A review of minibinder substitutions against rubrerythrin

This site on rubrerythrin, from the PVC group of bacteria, posed a problem of mixed chemistry. Its mostly helical surface set leucine and isoleucine side chains among acids, bases and glutamines, so a binder had to cover nonpolar patches while accommodating their polar neighbors.

Target sequence: MATNHDMINELRKSYAMELETVENYLANSIDLDGVRAEEIKKALLRDIEEELGHARKLGNLIKVLEGRVPGSLDLARGQRYLQPPDDSTDLIAVIRGVIRAEEEAIDQYKKLIKMRDPVDLVTQDLILEITGEEQAHRRQFIGFLYEYERGEAKRLTAAAA

Starting 80-residue minibinder: GILERFRRVMRRLLAFIAEAGAAANDERASGEARRSSAKNRQFFKEYYRKTKAAYSKYKAELGLEPDDETEEERRVLRAP

Predicted starting complex, target first:
């Protein structure tokens, strides 16, 4: 089993990841253009509130374990796939970036779950709650992807005729 | 209490297993996405087994009888 020090380090990474996600969801919710982007922008704005909630819960758990919550200068950055695309109308790039970010979040939370003994029910319960919300967000954006790809396929087929 | 928290964790894990199973079988998804979902399903199934073992051990220490397998467990864990 991992030490509290190791757990605190991974929780700090998760905390940073959630806050970076908030920043990039906000950026994309503003930067996207086009009438087709409106539902994506609404979903991003709703998800920001949940991601902030995740950060708060993770930060509180760091404190419970007697760790130190990182300030902004200590927050790791790594979400290259979630940066606003150069083409502000490329909503599919944004959708794919969100799906990748949710998959990375789920992988990180699987790591946290594996680090704790099953009898640490408080940590398990919290992390599984957060993981469930990430899976729901991922599933929602996969649904968006299916619709937009189908529309693109129909457009390409019509153009080729 | 502790028993109810075990049960809540197990219910959460069953929901994850079901969702990952549905995603692993979604023909609209890429092969890579389906394989990723299948890995998630196996991860949560393994963790479910560990959690249930801990729950059963804790109940035995309290002198309580094992729970019967629930309808949800049967449905979710035995799904193709």

All structures and binding effects here were model predictions, and experiments might show otherwise.

In the starting design, the binder's first helix ran along the target from Leu121 to Gln135, the following loop reached target Tyr146, and the second helix met target Lys110, Ile113 and Gln124. Each mutant was made from, and compared with, the baseline, meaning the best design up to that point.

Mutant 1. Arg28Asn replaced a binder loop arginine that rested on target Tyr146, close to the like charge of target Arg139. Applied to the baseline, it was predicted to disfavor binding. Asn28 still touched Tyr146 and hydrogen-bonded to target Arg150, but binder Arg5 lost its salt bridge to target Asp125. That distant loss may have outweighed any relief from charge repulsion.

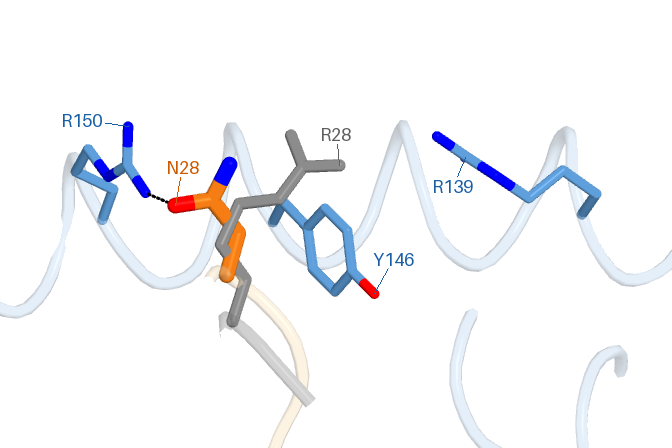
Arg28Asn is shown with target Arg139, Tyr146 and Arg150, with the old side chain in gray, the new one in orange and target residues in blue. Throughout, dashed lines are the polar contacts of just the one model drawn; the text follows the consensus of the predictions, so the two can differ.

Mutant 2. Phe43Glu put an acid in the binder's second helix, where an aromatic ring had lain against target Lys110. Its computed effect on binding was negative. Glu43 kept that contact and formed a salt bridge with the lysine, while binder Tyr47 lost its hold on target Gln124 and binder Phe16 left target Gln135. The charge pair apparently could not make up for the ring and the contacts lost with it.

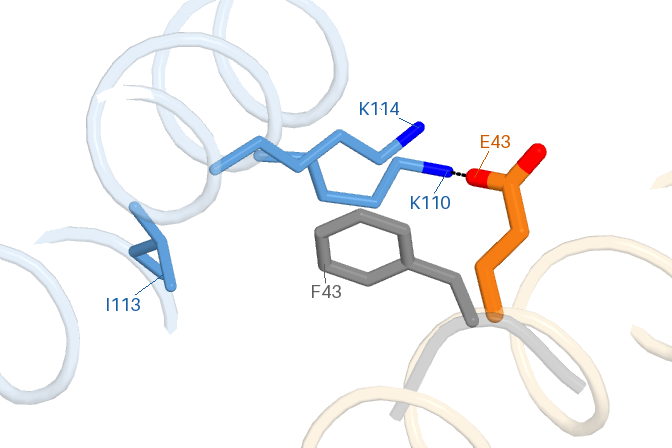
Phe43Glu is shown with target Lys110, Ile113 and Lys114.

Mutant 3. Phe43Ile exchanged the same ring on target Lys110 for a branched aliphatic side chain. Checked in silico, it looked like a large downgrade. The binder could not be placed reliably on the target, leaving no contacts to interpret. The result suggested that hydrophobicity alone was not enough here.

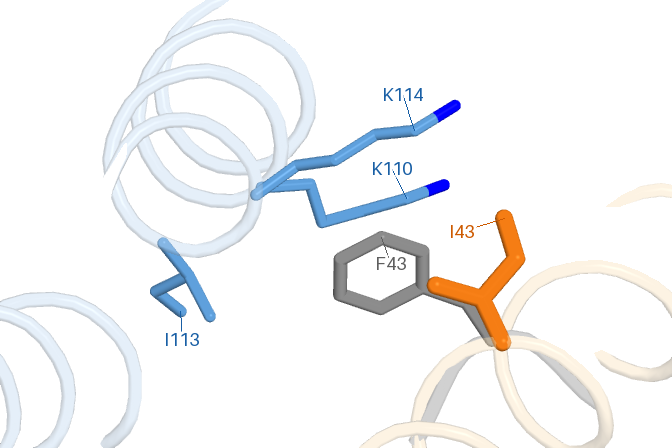
Phe43Ile is laid onto the baseline's pose beside target Lys110, Ile113 and Lys114.

Mutant 4. Phe6Leu trimmed a residue in the binder's first helix that touched target Leu121. The substitution was modelled as binding-neutral and was not kept. Leu6 still met Leu121, so a smaller nonpolar group seemed adequate. New polar contacts with target Arg138 and Arg139 may have balanced losses at target Asp125 and Leu128.

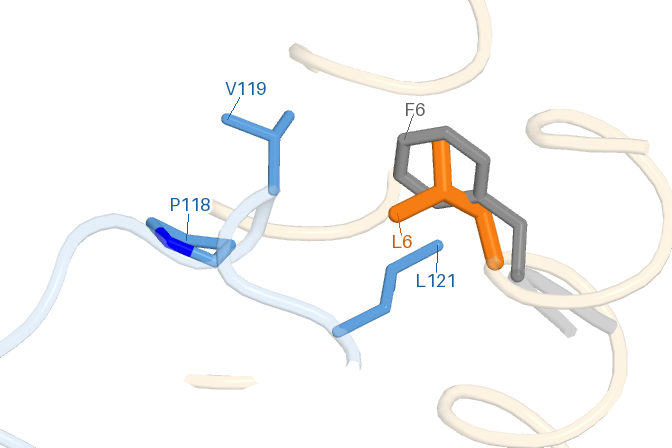
Phe6Leu is shown with target Pro118, Val119 and Leu121.

Mutant 5. Phe43Tyr added a hydroxyl to the binder ring lying against target Lys110. The predicted effect on binding was strongly negative. No dependable arrangement of the complex emerged. The hydroxyl may have been too bulky or too polar for the position, though there were no contacts to confirm either idea.

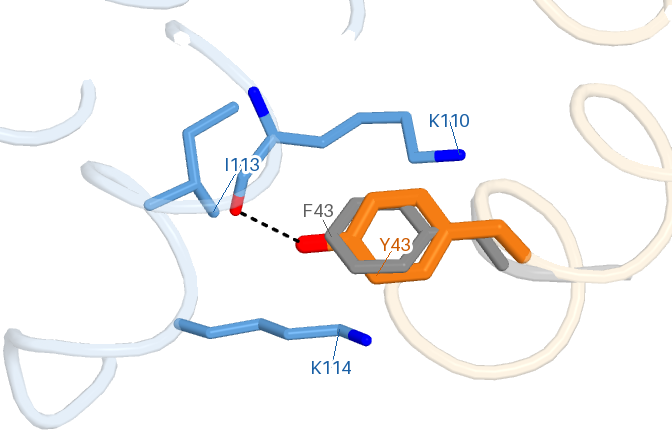
Phe43Tyr is shown with target Lys110, Ile113 and Lys114.

Mutant 6. Phe43Gln offered target Lys110 a neutral amide in place of the binder's ring. In silico, this looked like a severe downgrade, and the binding geometry was again uncertain. Glutamine had neither phenylalanine's flat nonpolar face nor glutamate's charge, which might explain why it fared worse than both.

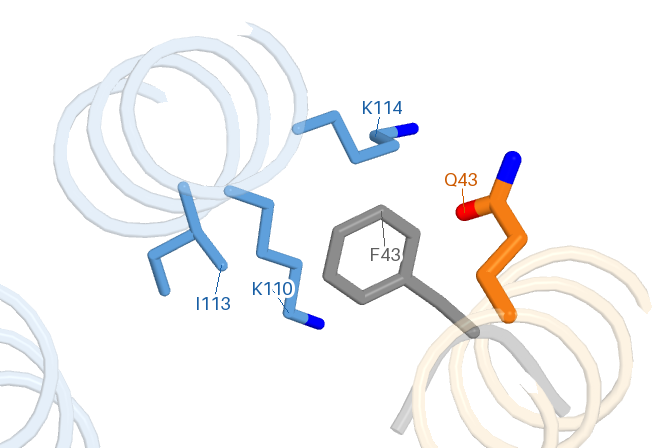
Phe43Gln is shown with target Lys110, Ile113 and Lys114.

Mutant 7. Asp26Glu lengthened a binder loop acid that touched and hydrogen-bonded to target Tyr146. Applied to the baseline, it left predicted binding about the same and was not adopted. Glu26 only grazed the tyrosine, suggesting that the original hydrogen bond had contributed little.

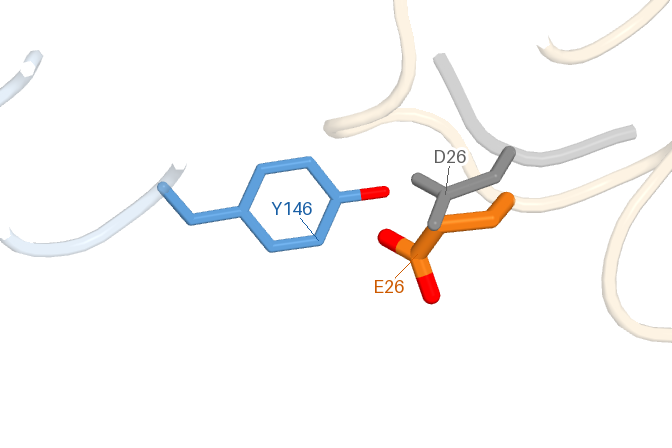
Asp26Glu is shown with target Tyr146.

Mutant 8. Phe43Leu substituted a smaller nonpolar side chain for the binder ring on target Lys110. Its modelled effect on binding was sharply negative, and no trustworthy placement was found. Taken together, the aliphatic, polar and tyrosine variants pointed to a need for the particular shape of an unmodified phenyl ring. The starting design remained the baseline.

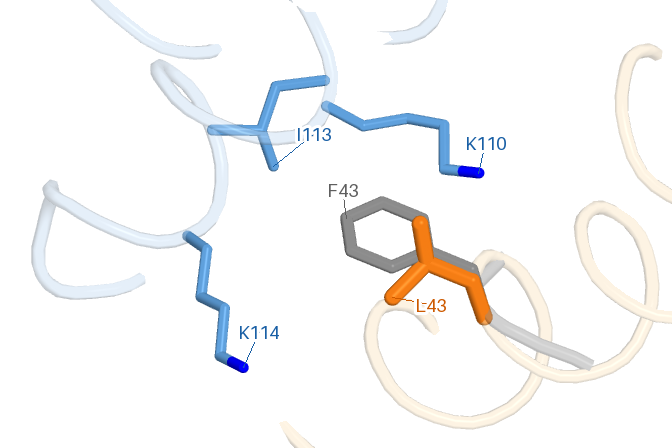
Phe43Leu is laid onto the baseline's pose beside target Lys110, Ile113 and Lys114.

Mutant 9. Thr51Met lengthened a residue in the binder's second helix that had only brushed target Pro118 and Gln124. It was predicted to favor binding and was carried forward. Met51 settled against both residues and target Leu121. Binder Tyr47 also reached Pro118, and binder Ser37 gained a hydrogen bond to target Arg138. The flexible, nonpolar methionine probably filled space that threonine was too short to occupy.

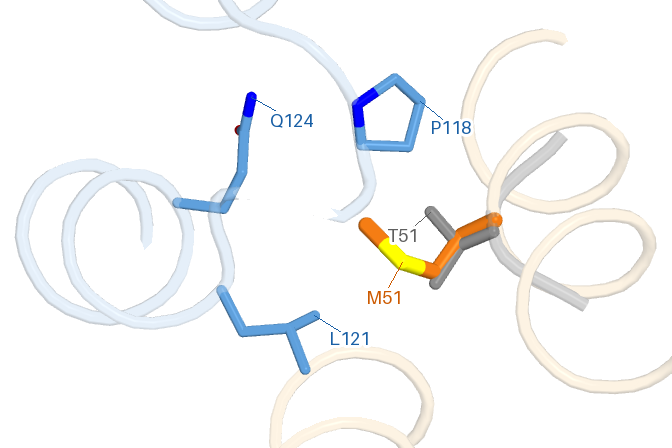
Thr51Met is shown with target Pro118, Leu121 and Gln124.

Mutant 10. Glu61Leu removed a charge from the binder's second helix at a position with no stable target contact. The computed effect on binding was negative, and it was dropped. Leu61 also stayed clear of the target, although binder Ile2 newly touched target Leu121. The contacts did not explain the result.

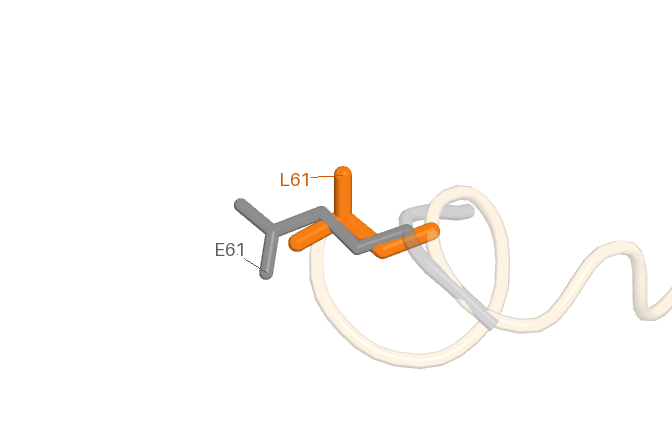
Glu61Leu is shown with no target residue near enough to draw.

Mutant 11. Ser36Thr added a methyl group to a residue in the binder's second helix that lay at the edge of contact with target Glu103 and Arg138. Checked in silico, it looked like an upgrade, and it joined Thr51Met in the baseline. Thr36 pressed against both target side chains, and binder Glu19 gained a hydrogen bond to target Gln135. The methyl likely closed a small gap while the hydroxyl remained suited to the charged surroundings.

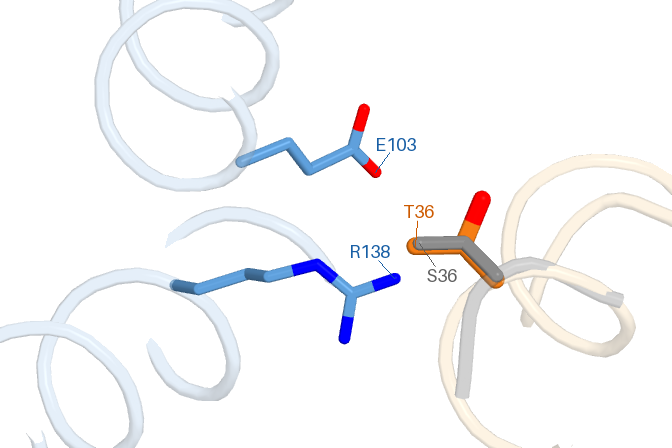
Ser36Thr is shown with target Glu103 and Arg138.

Mutant 12. Phe16Ile replaced a ring in the binder's first helix that covered target Leu128, Thr131 and Gly132. Applied to the baseline, it was predicted to favor binding strongly and was kept. Ile16 retained Leu128 and Thr131, left Gly132, and met target Gln135 through both packing and a backbone hydrogen bond. Binder Glu19 traded its hydrogen bond to Gln135 for a salt bridge with target Arg139, while binder Arg12 and Phe44 gained packing against target Asp125 and Lys110, respectively. The smaller side chain may have let the helices seat more closely.

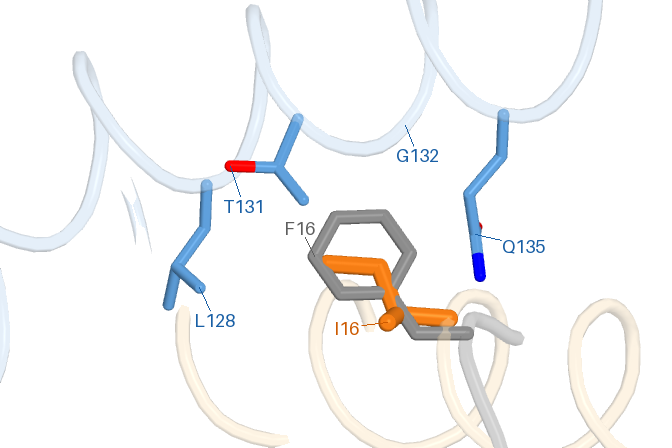
Phe16Ile is shown with target Leu128, Thr131, Gly132 and Gln135.

Mutant 13. Lys50Arg changed a basic residue in the binder's second helix that had made no lasting contact with the target. Its predicted effect on binding was neutral, so lysine stayed. Arg50 formed a salt bridge with target Asp117, while binder Phe44 lost contact with target Thr131. The changes may have cancelled, or the new charge pair may have been worth little in competition with water.

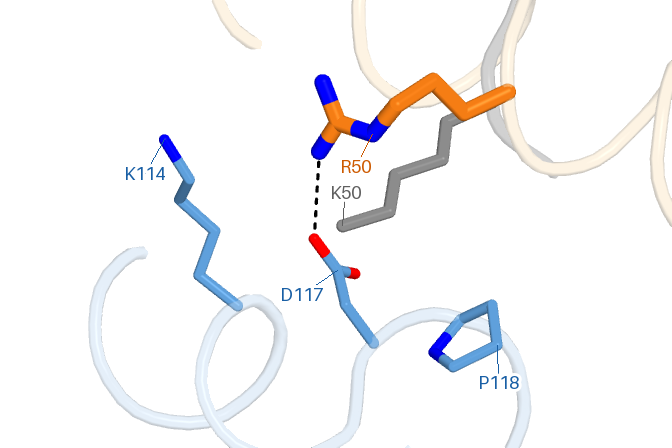
Lys50Arg is shown with target Lys114, Asp117 and Pro118.

Mutant 14. Tyr47Ile removed a tyrosine from the binder's second helix that lay against target Ile113 and Gln124, hydrogen-bonding to the Ile113 backbone and to Gln124. In silico, it looked like a wash and was not retained. Ile47 kept only the packing against Ile113. Binder Phe43 lost contact with that residue, while binder Glu19 gained packing against target Arg139. The tyrosine's hydrogen bonds therefore seemed dispensable, at least with a nonpolar replacement.

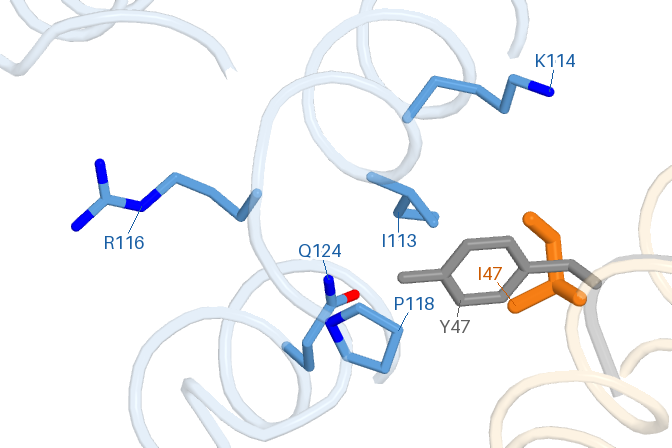
Tyr47Ile is shown with target Ile113, Lys114, Arg116, Pro118 and Gln124.

Mutant 15. Asn40Asp placed an acid in the binder's second helix where an amide had hydrogen-bonded to target Lys110. It was computed to be binding-neutral, leaving the baseline unchanged. Asp40 made a salt bridge with Lys110 but also sat near target Asp107, so attraction and repulsion probably offset each other.

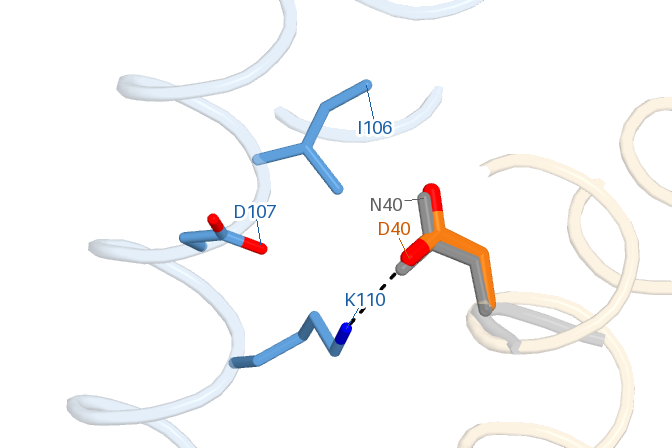
Asn40Asp is shown with target Ile106, Asp107 and Lys110.

The best design overall was Phe16Ile + Ser36Thr + Thr51Met. It was predicted to bind far better than the starting design, and its interface was modelled with confidence.

Final sequence: GILERFRRVMRRLLAIIAEAGAAANDERASGEARRTSAKNRQFFKEYYRKMKAAYSKYKAELGLEPDDETEEERRVLRAP

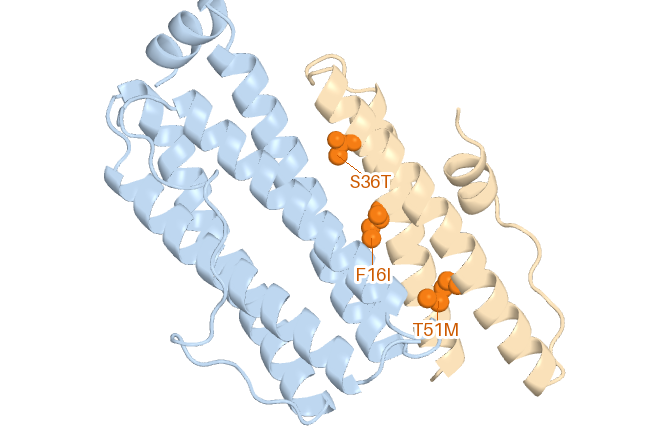
The whole final complex is shown with the target in pale blue, the binder in pale orange and the side chains that differ from the start as orange spheres.

For this target, the predictions favored side chains sized to the local surface. On the binder, that meant isoleucine at position 16 against target Leu128, Thr131 and Gln135, threonine at 36 beside target Glu103, and a long nonpolar methionine at 51 against target Pro118 and Gln124. They also favored keeping binder Phe43, which with Phe44 and Tyr47 covered the target around Lys110 and Ile113. Binder positions 6 and 47 tolerated smaller nonpolar residues. Binder Arg8 and Arg12 paired with target Asp125, Glu19 paired with target Arg139, and binder Val9 and Leu13 added packing, but none of these was varied.

The predictions argued against every replacement tried for binder Phe43, and against Arg28Asn and Glu61Leu. Salt bridges introduced at binder positions 40, 43 and 50 brought no predicted gain in binding, whereas each retained substitution appeared to improve the fit against the target.